# Editing a nanobody against an Actinocrinis helix-turn-helix transcriptional regulator

Target sequence: MSSSADDSGSREGAAAHRLGAALRLRRLEMGLSQRQLARLIGLSAHSNLGDYERGQRIPPGDIVVACEQLLSVEPDYLQALRREALSERARRLCSIYDTAARPAIRRSPD

Starting nanobody, numbered sequentially along the chain: QVQLVESGGGLVQAGGSLRLSCAASGSLSSNYTMGWYRQAPGKQRELVAAIFNNGKLNYADSVKGRFTLSRDNAKNTVYLQMNSLKPEDTAVYYCNVNQYGSYWGQGTQVTVSS

A model of the two together, with the target as the first chain:
């Protein structure tokens, strides 16, 4: 039984989840643990690969470049997903500002 | 399209050696990873050794010090030298090329008798 990957705990949005899922699937396809992948791409202690793979955090650009090279994915594929995830975040922030600026229904005179 | 040709498997006594080879041909990118996986009956396929596109090698802990992976880039071929073989190394060994997805060989049986 499978469940939708976009339903649980992910408030970053669909593109961040797709980026994380792509990283996880490629890592697992190559038979690598998160620790092994971190070593191979040169990550130090405090690796956040789990958070990246769950879409809870958007990985930094240099991490995505290292993963593209190591996992032999199509050029720009993961970076495009990262750009989309950042764009989604920016649109959500813009929507929050628009909501917070909605007209006051009863402003006090004076 | 990528074609993989494996050779070198067989039956060997514990403590013996075998050398596997895998030649890749077809539409190879300049950026691919190549290596070996194995699957014993009733077990999941596991990574044995790989050489990644950044030149780094990765070995399963169970084979470190006994197996050596090398690559001949001019021939797009990898070799797995397996020394000090143990019965638990018995498995079907699969060559793998990873470039925008995985390509797998047909598998070659390695059987290590006690």
């Amino acid at each position: 039984m499978s469940s939708s990957a976009d339903d649980s705990g992910s408030r970053e949005g669909a593109a961040a989840h797709r980026l994380g899922a792509a990283l996880r699937l490629r890592r697992l396809e190559m038979g690598l643990s998160q620790r092994q992948l971190a070593r191979l791409i040169g990550l130090s202690a405090h690796s956040n690969l789990g958070d990246y793979e769950r879409g809870q955090r958007i990985p930094p650009g240099d991490i995505v470049v290292a993963c593209e090279q190591l996992l032999s994915v199509e050029p720009d594929y993961l970076q495009a997903l990262r750009r989309e995830a950042l764009s989604e975040r920016a649109r959500r922030l813009c929507s929050i500002y628009d909501t917070a600026a909605r007209p006051a229904i009863r402003r006090s005179p004076d | 399209q990528v074609q993989l040709v494996e050779s070198g498997g067989g039956l060997v006594q514990a403590g013996g050696s075998l050398r596997l080879s895998c030649a890749a041909s077809g539409s190879l990118s300049s950026n691919y990873t190549m290596g070996w996986y194995r699957q014993a009956p009733g077990k999941q396929r596991e990574l044995v050794a790989a050489i990644f596109n950044n030149g780094k090698l990765n070995y399963a802990d169970s084979v470190k010090g006994r197996f050596t992976l090398s690559r001949d880039n001019a021939k797009n071929t990898v070799y797995l030298q397996m020394n000090s073989l143990k019965p638990e190394d018995t498995a079907v060994y699969y060559c793998n090329v990873n470039q925008y997805g995985s390509y797998w060989g047909q598998g070659t049986q390695v059987t290590v008798s006690s």

All structures here are computed, and each edit's effect is inferred from them rather than measured.

## Trial 1: F52W+Y100K

Of the starting design and the F52W+Y100K variant, the better predicted binder is the starting design. The binder's F52, in CDR2, packs against target M30, L32, L40 and L70, while its Y100, in CDR3, lies along the target's S72–P75 loop. The variant cannot be placed reliably. Tryptophan may crowd the first site, or lysine may suit the second poorly.

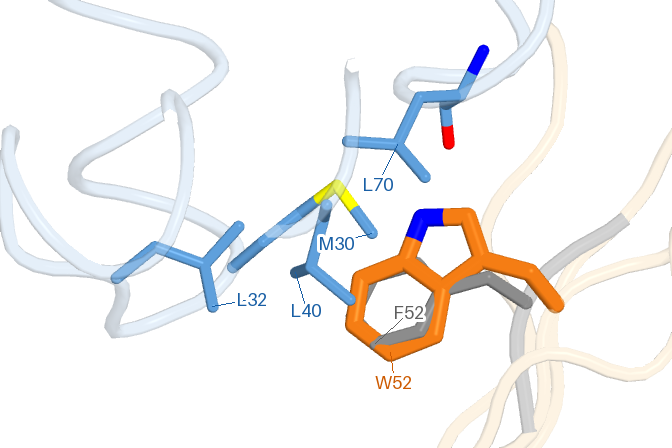
F52W laid onto the earlier pose near target M30, L32, L40 and L70, with the old side chain gray, the new one orange and target residues blue. Only one of the repeated predictions is pictured each time, with dashes for its possible hydrogen bonds; the text follows the consensus of the predictions, so the two can differ.

## Trial 2: N31T

N31T leaves the nanobody an about equally good binder in the prediction. N31, in CDR1, only grazes target E68, Q69 and S72, and threonine makes no lasting contact, so little seems to be at stake here. The starting design stays.

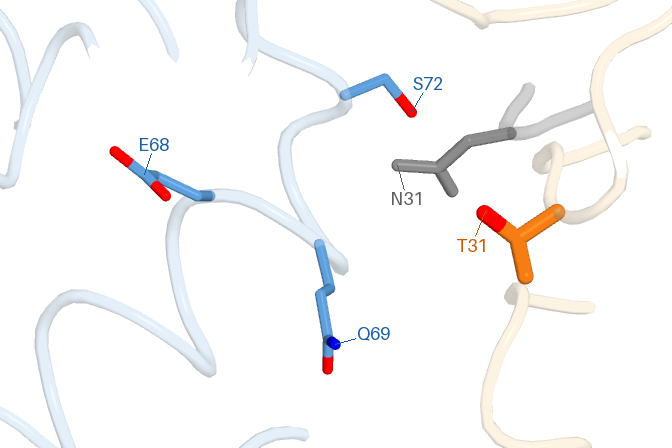
N31T beside target E68, Q69 and S72.

## Trial 3: N58V+G101Q

In terms of predicted binding, N58V+G101Q is an improvement. In CDR2, N58 hydrogen-bonds to target R39 and rests on L40. Valine gives up that bond but packs against L32, Q36 and L40, plausibly a good trade beside two leucines. In CDR3, G101 brushes target R26, whereas glutamine has no consistent contact. Both edits are carried forward.

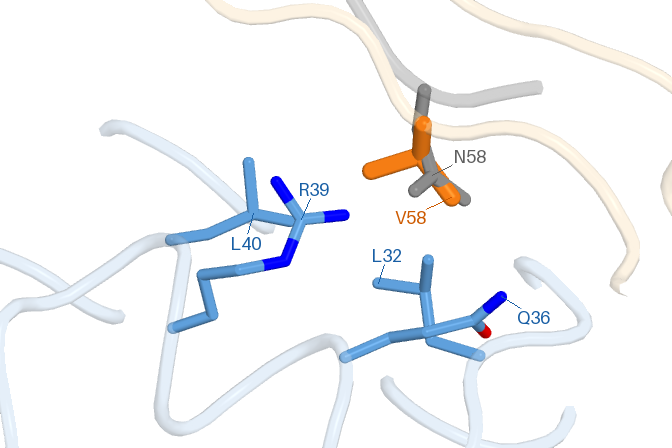
N58V among target L32, Q36, R39 and L40.

## Trial 4: N54R+K56W

N54R+K56W is flagged for a large predicted loss of affinity. In the best design so far, CDR2's N54 lightly touches target L40 and L70, while K56 hydrogen-bonds to the backbone of R39 and packs on L40. The variant has no dependable pose. Two bulky replacements may be more than this loop can fit against the target's helices.

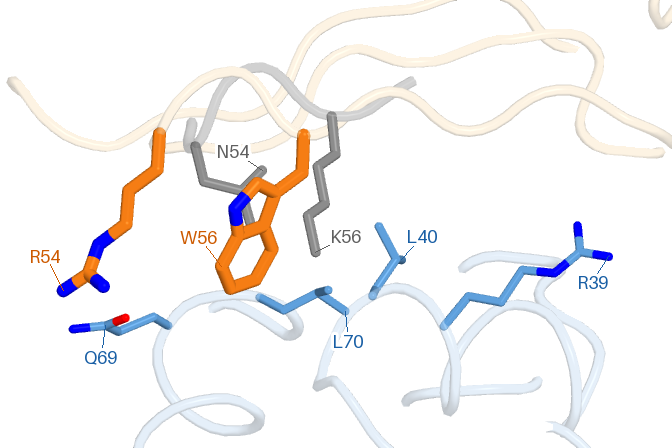
K56W and N54R near target R39, L40, Q69 and L70.

## Trial 5: V58N+Y59R

All told, the V58N+Y59R variant is predicted to bind much more weakly. The binder gives up the valine that packs on target L32, Q36 and L40, and replaces Y59, whose backbone hydrogen-bonds to Q36. No trustworthy pose emerges. The starting design accommodates N58, which casts suspicion on the new positive charge, perhaps too near target R39, but Y59R is not tested alone.

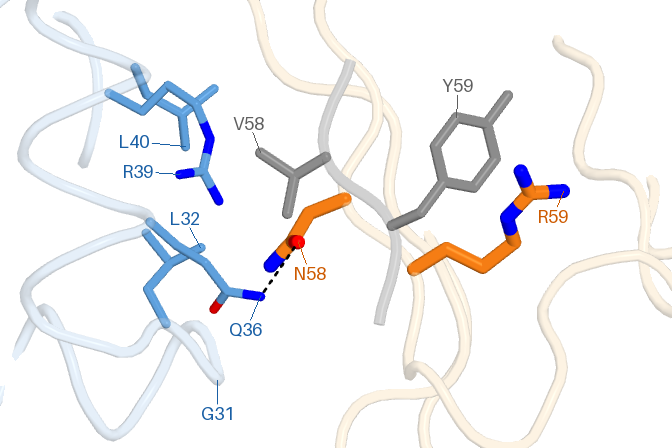
V58N and Y59R near target G31, L32, Q36, R39 and L40.

## Trial 6: S29F+G55I+K56Y

When introduced into this binder, S29F+G55I+K56Y impairs predicted binding. Binder positions 29 and 55 stay clear of the target before and after. Y56 still packs on target L40 but lacks the lysine's bond to the R39 backbone, and the binder's V58 loses touch with Q36. The added bulk may shift CDR2, though no single edit can be blamed.

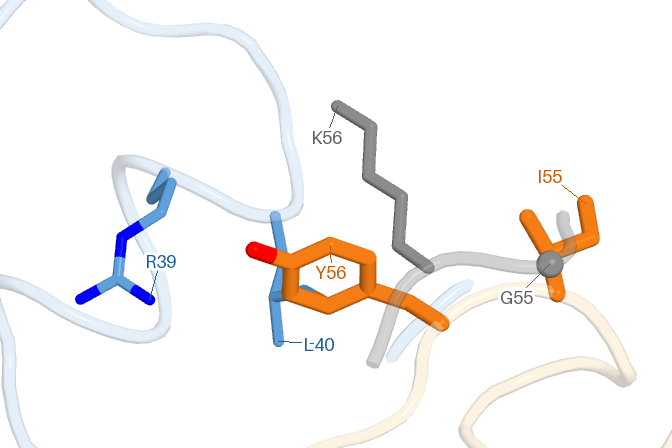
K56Y and G55I beside target R39 and L40.

## Trial 7: N54A+L57R

Between the best design so far and the N54A+L57R variant, the prediction favors the former by a wide margin. The binder's N54 sits lightly against target L40 and L70, and its L57 skims R39. The variant's placement is too uncertain to read contacts from. Alanine removes a polar amide, and arginine may bring like charges together; either could matter.

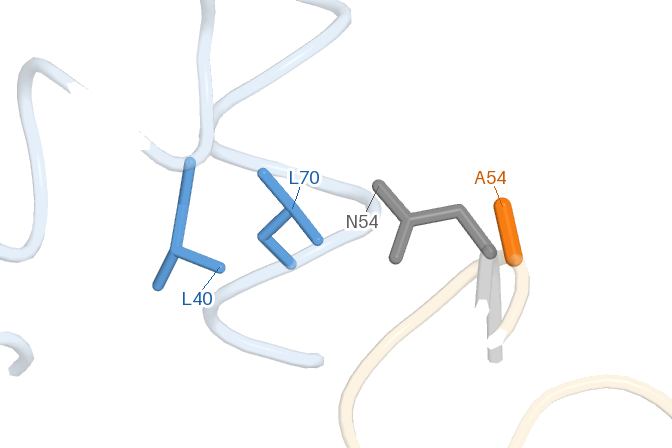
N54A laid onto the earlier pose, with target L40 and L70.

## Trial 8: T33A+V58G

T33A+V58G leaves the nanobody a weaker predicted binder. In CDR1, T33 packs on target M30, whereas A33 instead makes a backbone hydrogen bond to S72. G58 keeps only a faint touch on L40 out of the valine's contacts. The binder's F52 also loses target L32, and its Y100 loses V73. Trimming both side chains seems to loosen the hydrophobic packing.

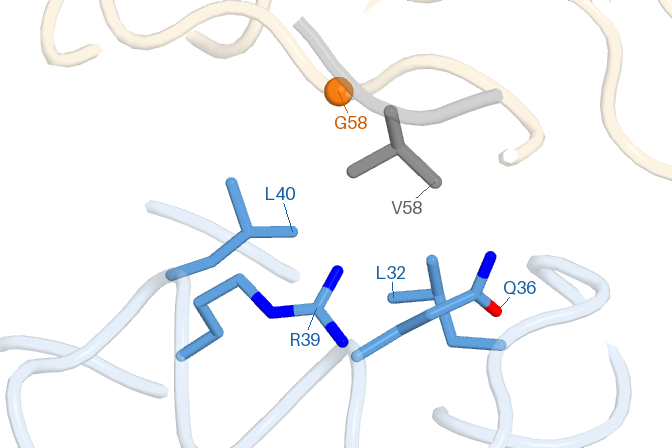
V58G with target L32, Q36, R39 and L40.

## Trial 9: K56G+Y59T+Q101G

For predicted binding, K56G+Y59T+Q101G is a step forward. G56 drops the bond to the target's R39 backbone and hardly reaches L40, T59 drops the backbone bond to Q36, and the restored G101 again brushes R26. The gain appears elsewhere: the binder's N54 now hydrogen-bonds to the backbone of target L40. A trimmer CDR2 may let that asparagine settle into place, although the edits cannot be credited separately. All three are carried forward.

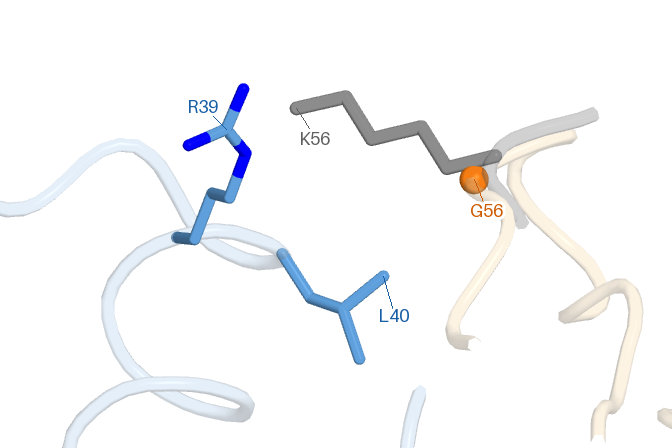
K56G beside target R39 and L40.

## Trial 10: M34F+N54G+T59Y

M34F+N54G+T59Y draws a flag for a steep drop in predicted affinity. Binder position 34 stays off the target, and position 59 grazes Q36 with either residue. The visible change is at binder position 54, where glycine loses both the bond to the target's L40 backbone and the packing on L70. That is a likely cause, though F34 could also disturb the nanobody's core.

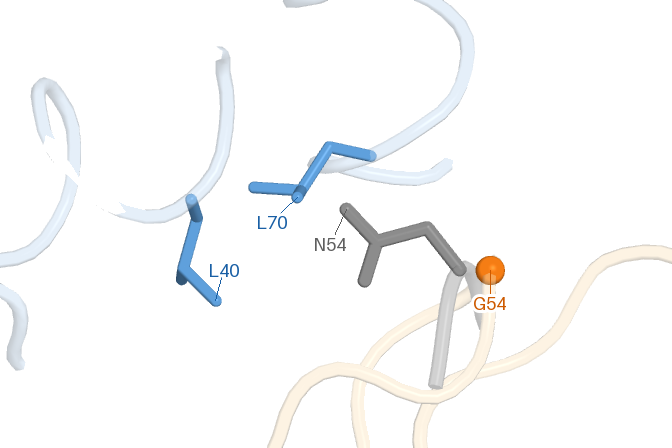
N54G near target L40 and L70.

## Trial 11: N53F+N54Y

Overall, the N53F+N54Y variant is expected to bind far more weakly. The two CDR2 asparagines hydrogen-bond to the target's backbone, N53 at Q69 and N54 at L40. F53 merely packs on Q69 and Y54 on L70, while the binder's L47 gains contact with target L32. Extra packing apparently cannot replace amides that meet exposed backbone near the ends of helices.

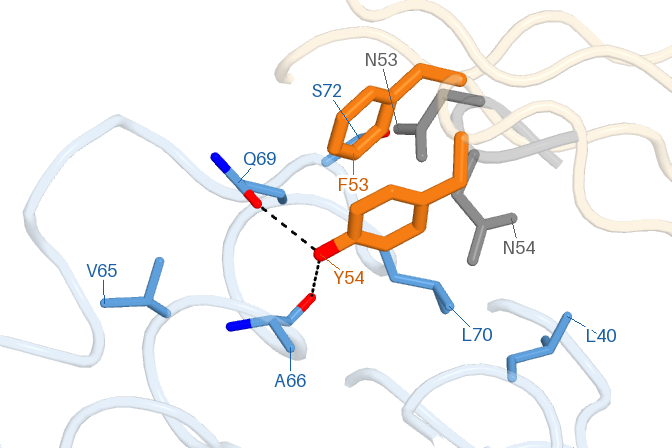
N54Y and N53F among target L40, V65, A66, Q69, L70 and S72.

## Trial 12: V58M

Introducing V58M severely impairs modelled binding. Methionine keeps target Q36 and L40 but trades L32 for R39, and the binder's N54 loses its hold on both the L40 backbone and L70. The longer side chain probably nudges CDR2 out of position, so being hydrophobic is not enough here.

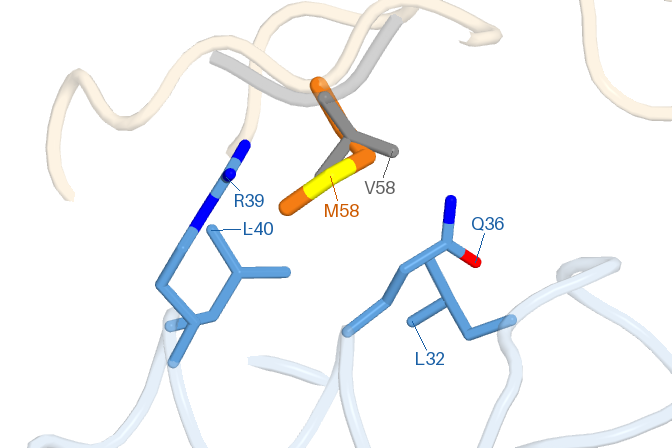
V58M among target L32, Q36, R39 and L40.

## Trial 13: Y100L

Of the best design so far and the Y100L variant, the stronger predicted binder is the variant. The binder's Y100 makes a backbone-to-backbone hydrogen bond with target S72 and spreads over S72, V73, E74 and P75. Leucine packs only on V73 and P75. The shorter reach does not itself explain the gain, but a compact aliphatic group may fit these two nonpolar residues better. Y100L is carried forward.

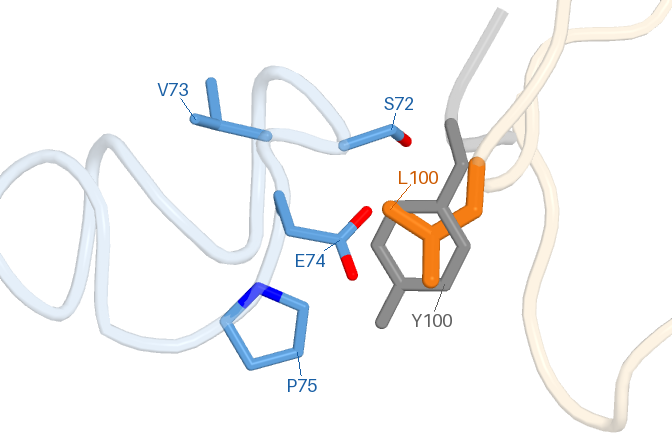
Y100L against target S72, V73, E74 and P75.

## Trial 14: N54H

N54H makes the nanobody a far weaker binder in the prediction. The binder's N54 bonds to the target's L40 backbone and packs on L70, and with histidine the complex has no reliable pose. Histidine can also donate a hydrogen bond, so this lone edit suggests that asparagine's size and geometry matter too.

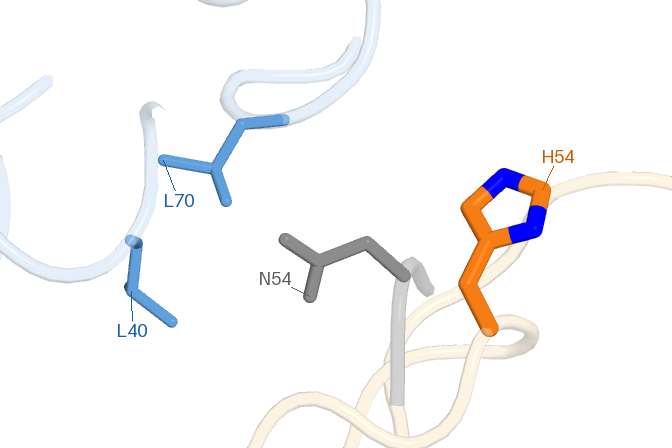
N54H near target L40 and L70.

## Trial 15: L100N

In predicted binding, L100N is a step backward. The binder's L100 packs on target V73 and P75, whereas asparagine only skims S72. The two side chains are similar in size, which points to nonpolar character as what this patch rewards.

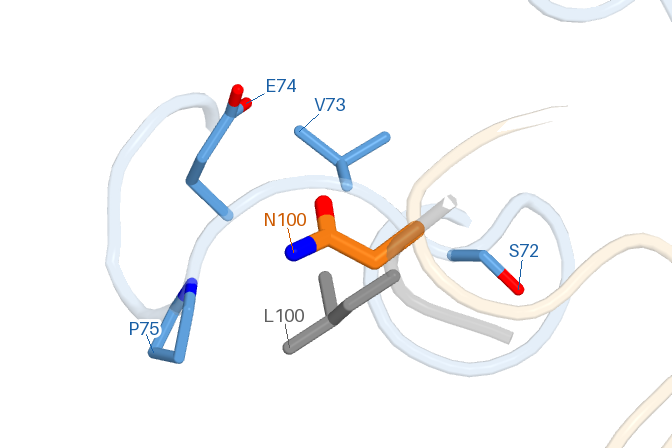
L100N beside target S72, V73, E74 and P75.

## Trial 16: N53D

The flag on N53D is a major predicted loss of affinity. The binder's N53 hydrogen-bonds to the backbone of target Q69 and L70 and packs on L70. Aspartate has nearly the same shape but cannot donate to backbone carbonyls. It forms a salt bridge with target R39 in a different pose, which apparently does not make up for the lost arrangement.

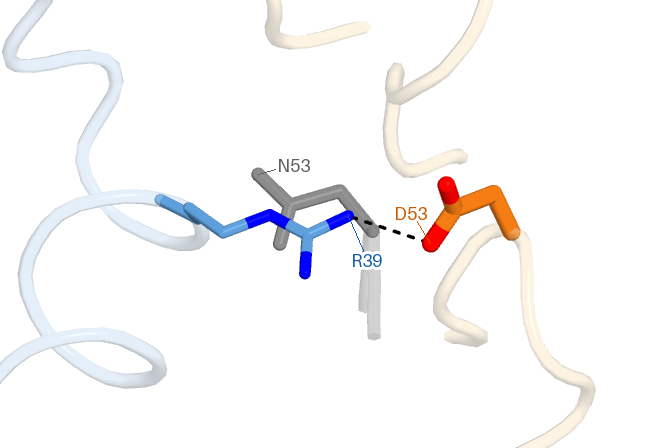
N53D with target R39, the old binder laid onto the new pose.

## What this target wants from a binder

The best design overall comes from trial 13 and differs from the start by K56G+N58V+Y59T+Y100L. It is predicted to bind far better than the starting design, with a confidently modelled interface.

Final sequence: QVQLVESGGGLVQAGGSLRLSCAASGSLSSNYTMGWYRQAPGKQRELVAAIFNNGGLVTADSVKGRFTLSRDNAKNTVYLQMNSLKPEDTAVYYCNVNQLGSYWGQGTQVTVSS

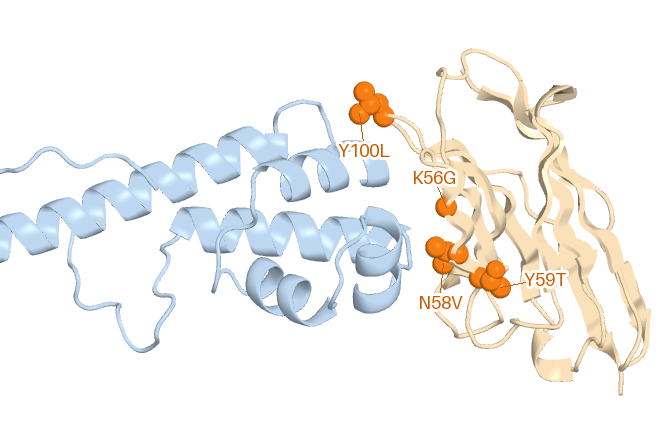
The whole final complex, with the target pale blue, the binder pale orange and the side chains that differ from the start as orange spheres.

The predictions favor a hydrophobic center ringed by well-placed hydrogen bonds. The binder's F52 covers target M30, L32, L40 and L70. Beside it, position 58 does best with compact valine, and position 100 with leucine against target V73 and P75.

Binder positions 53 and 54 favor asparagine, bonding to the target's backbone at Q69 and L70 and at L40, respectively. Every variant that replaces either fares much worse. The binder's Y37 bonds to the backbone of target M30, its N98 bonds to R26, and its L47 packs on G31, but these three are never varied.

Small residues at binder positions 56 and 59 are favored as part of a combined edit, while position 31 seems to matter little. The predictions argue against extra bulk in CDR2, a long side chain at 58, a negative charge at 53 and a small polar residue at 100. New arginines in CDR2 also look risky near target R39, although they appear only alongside other edits.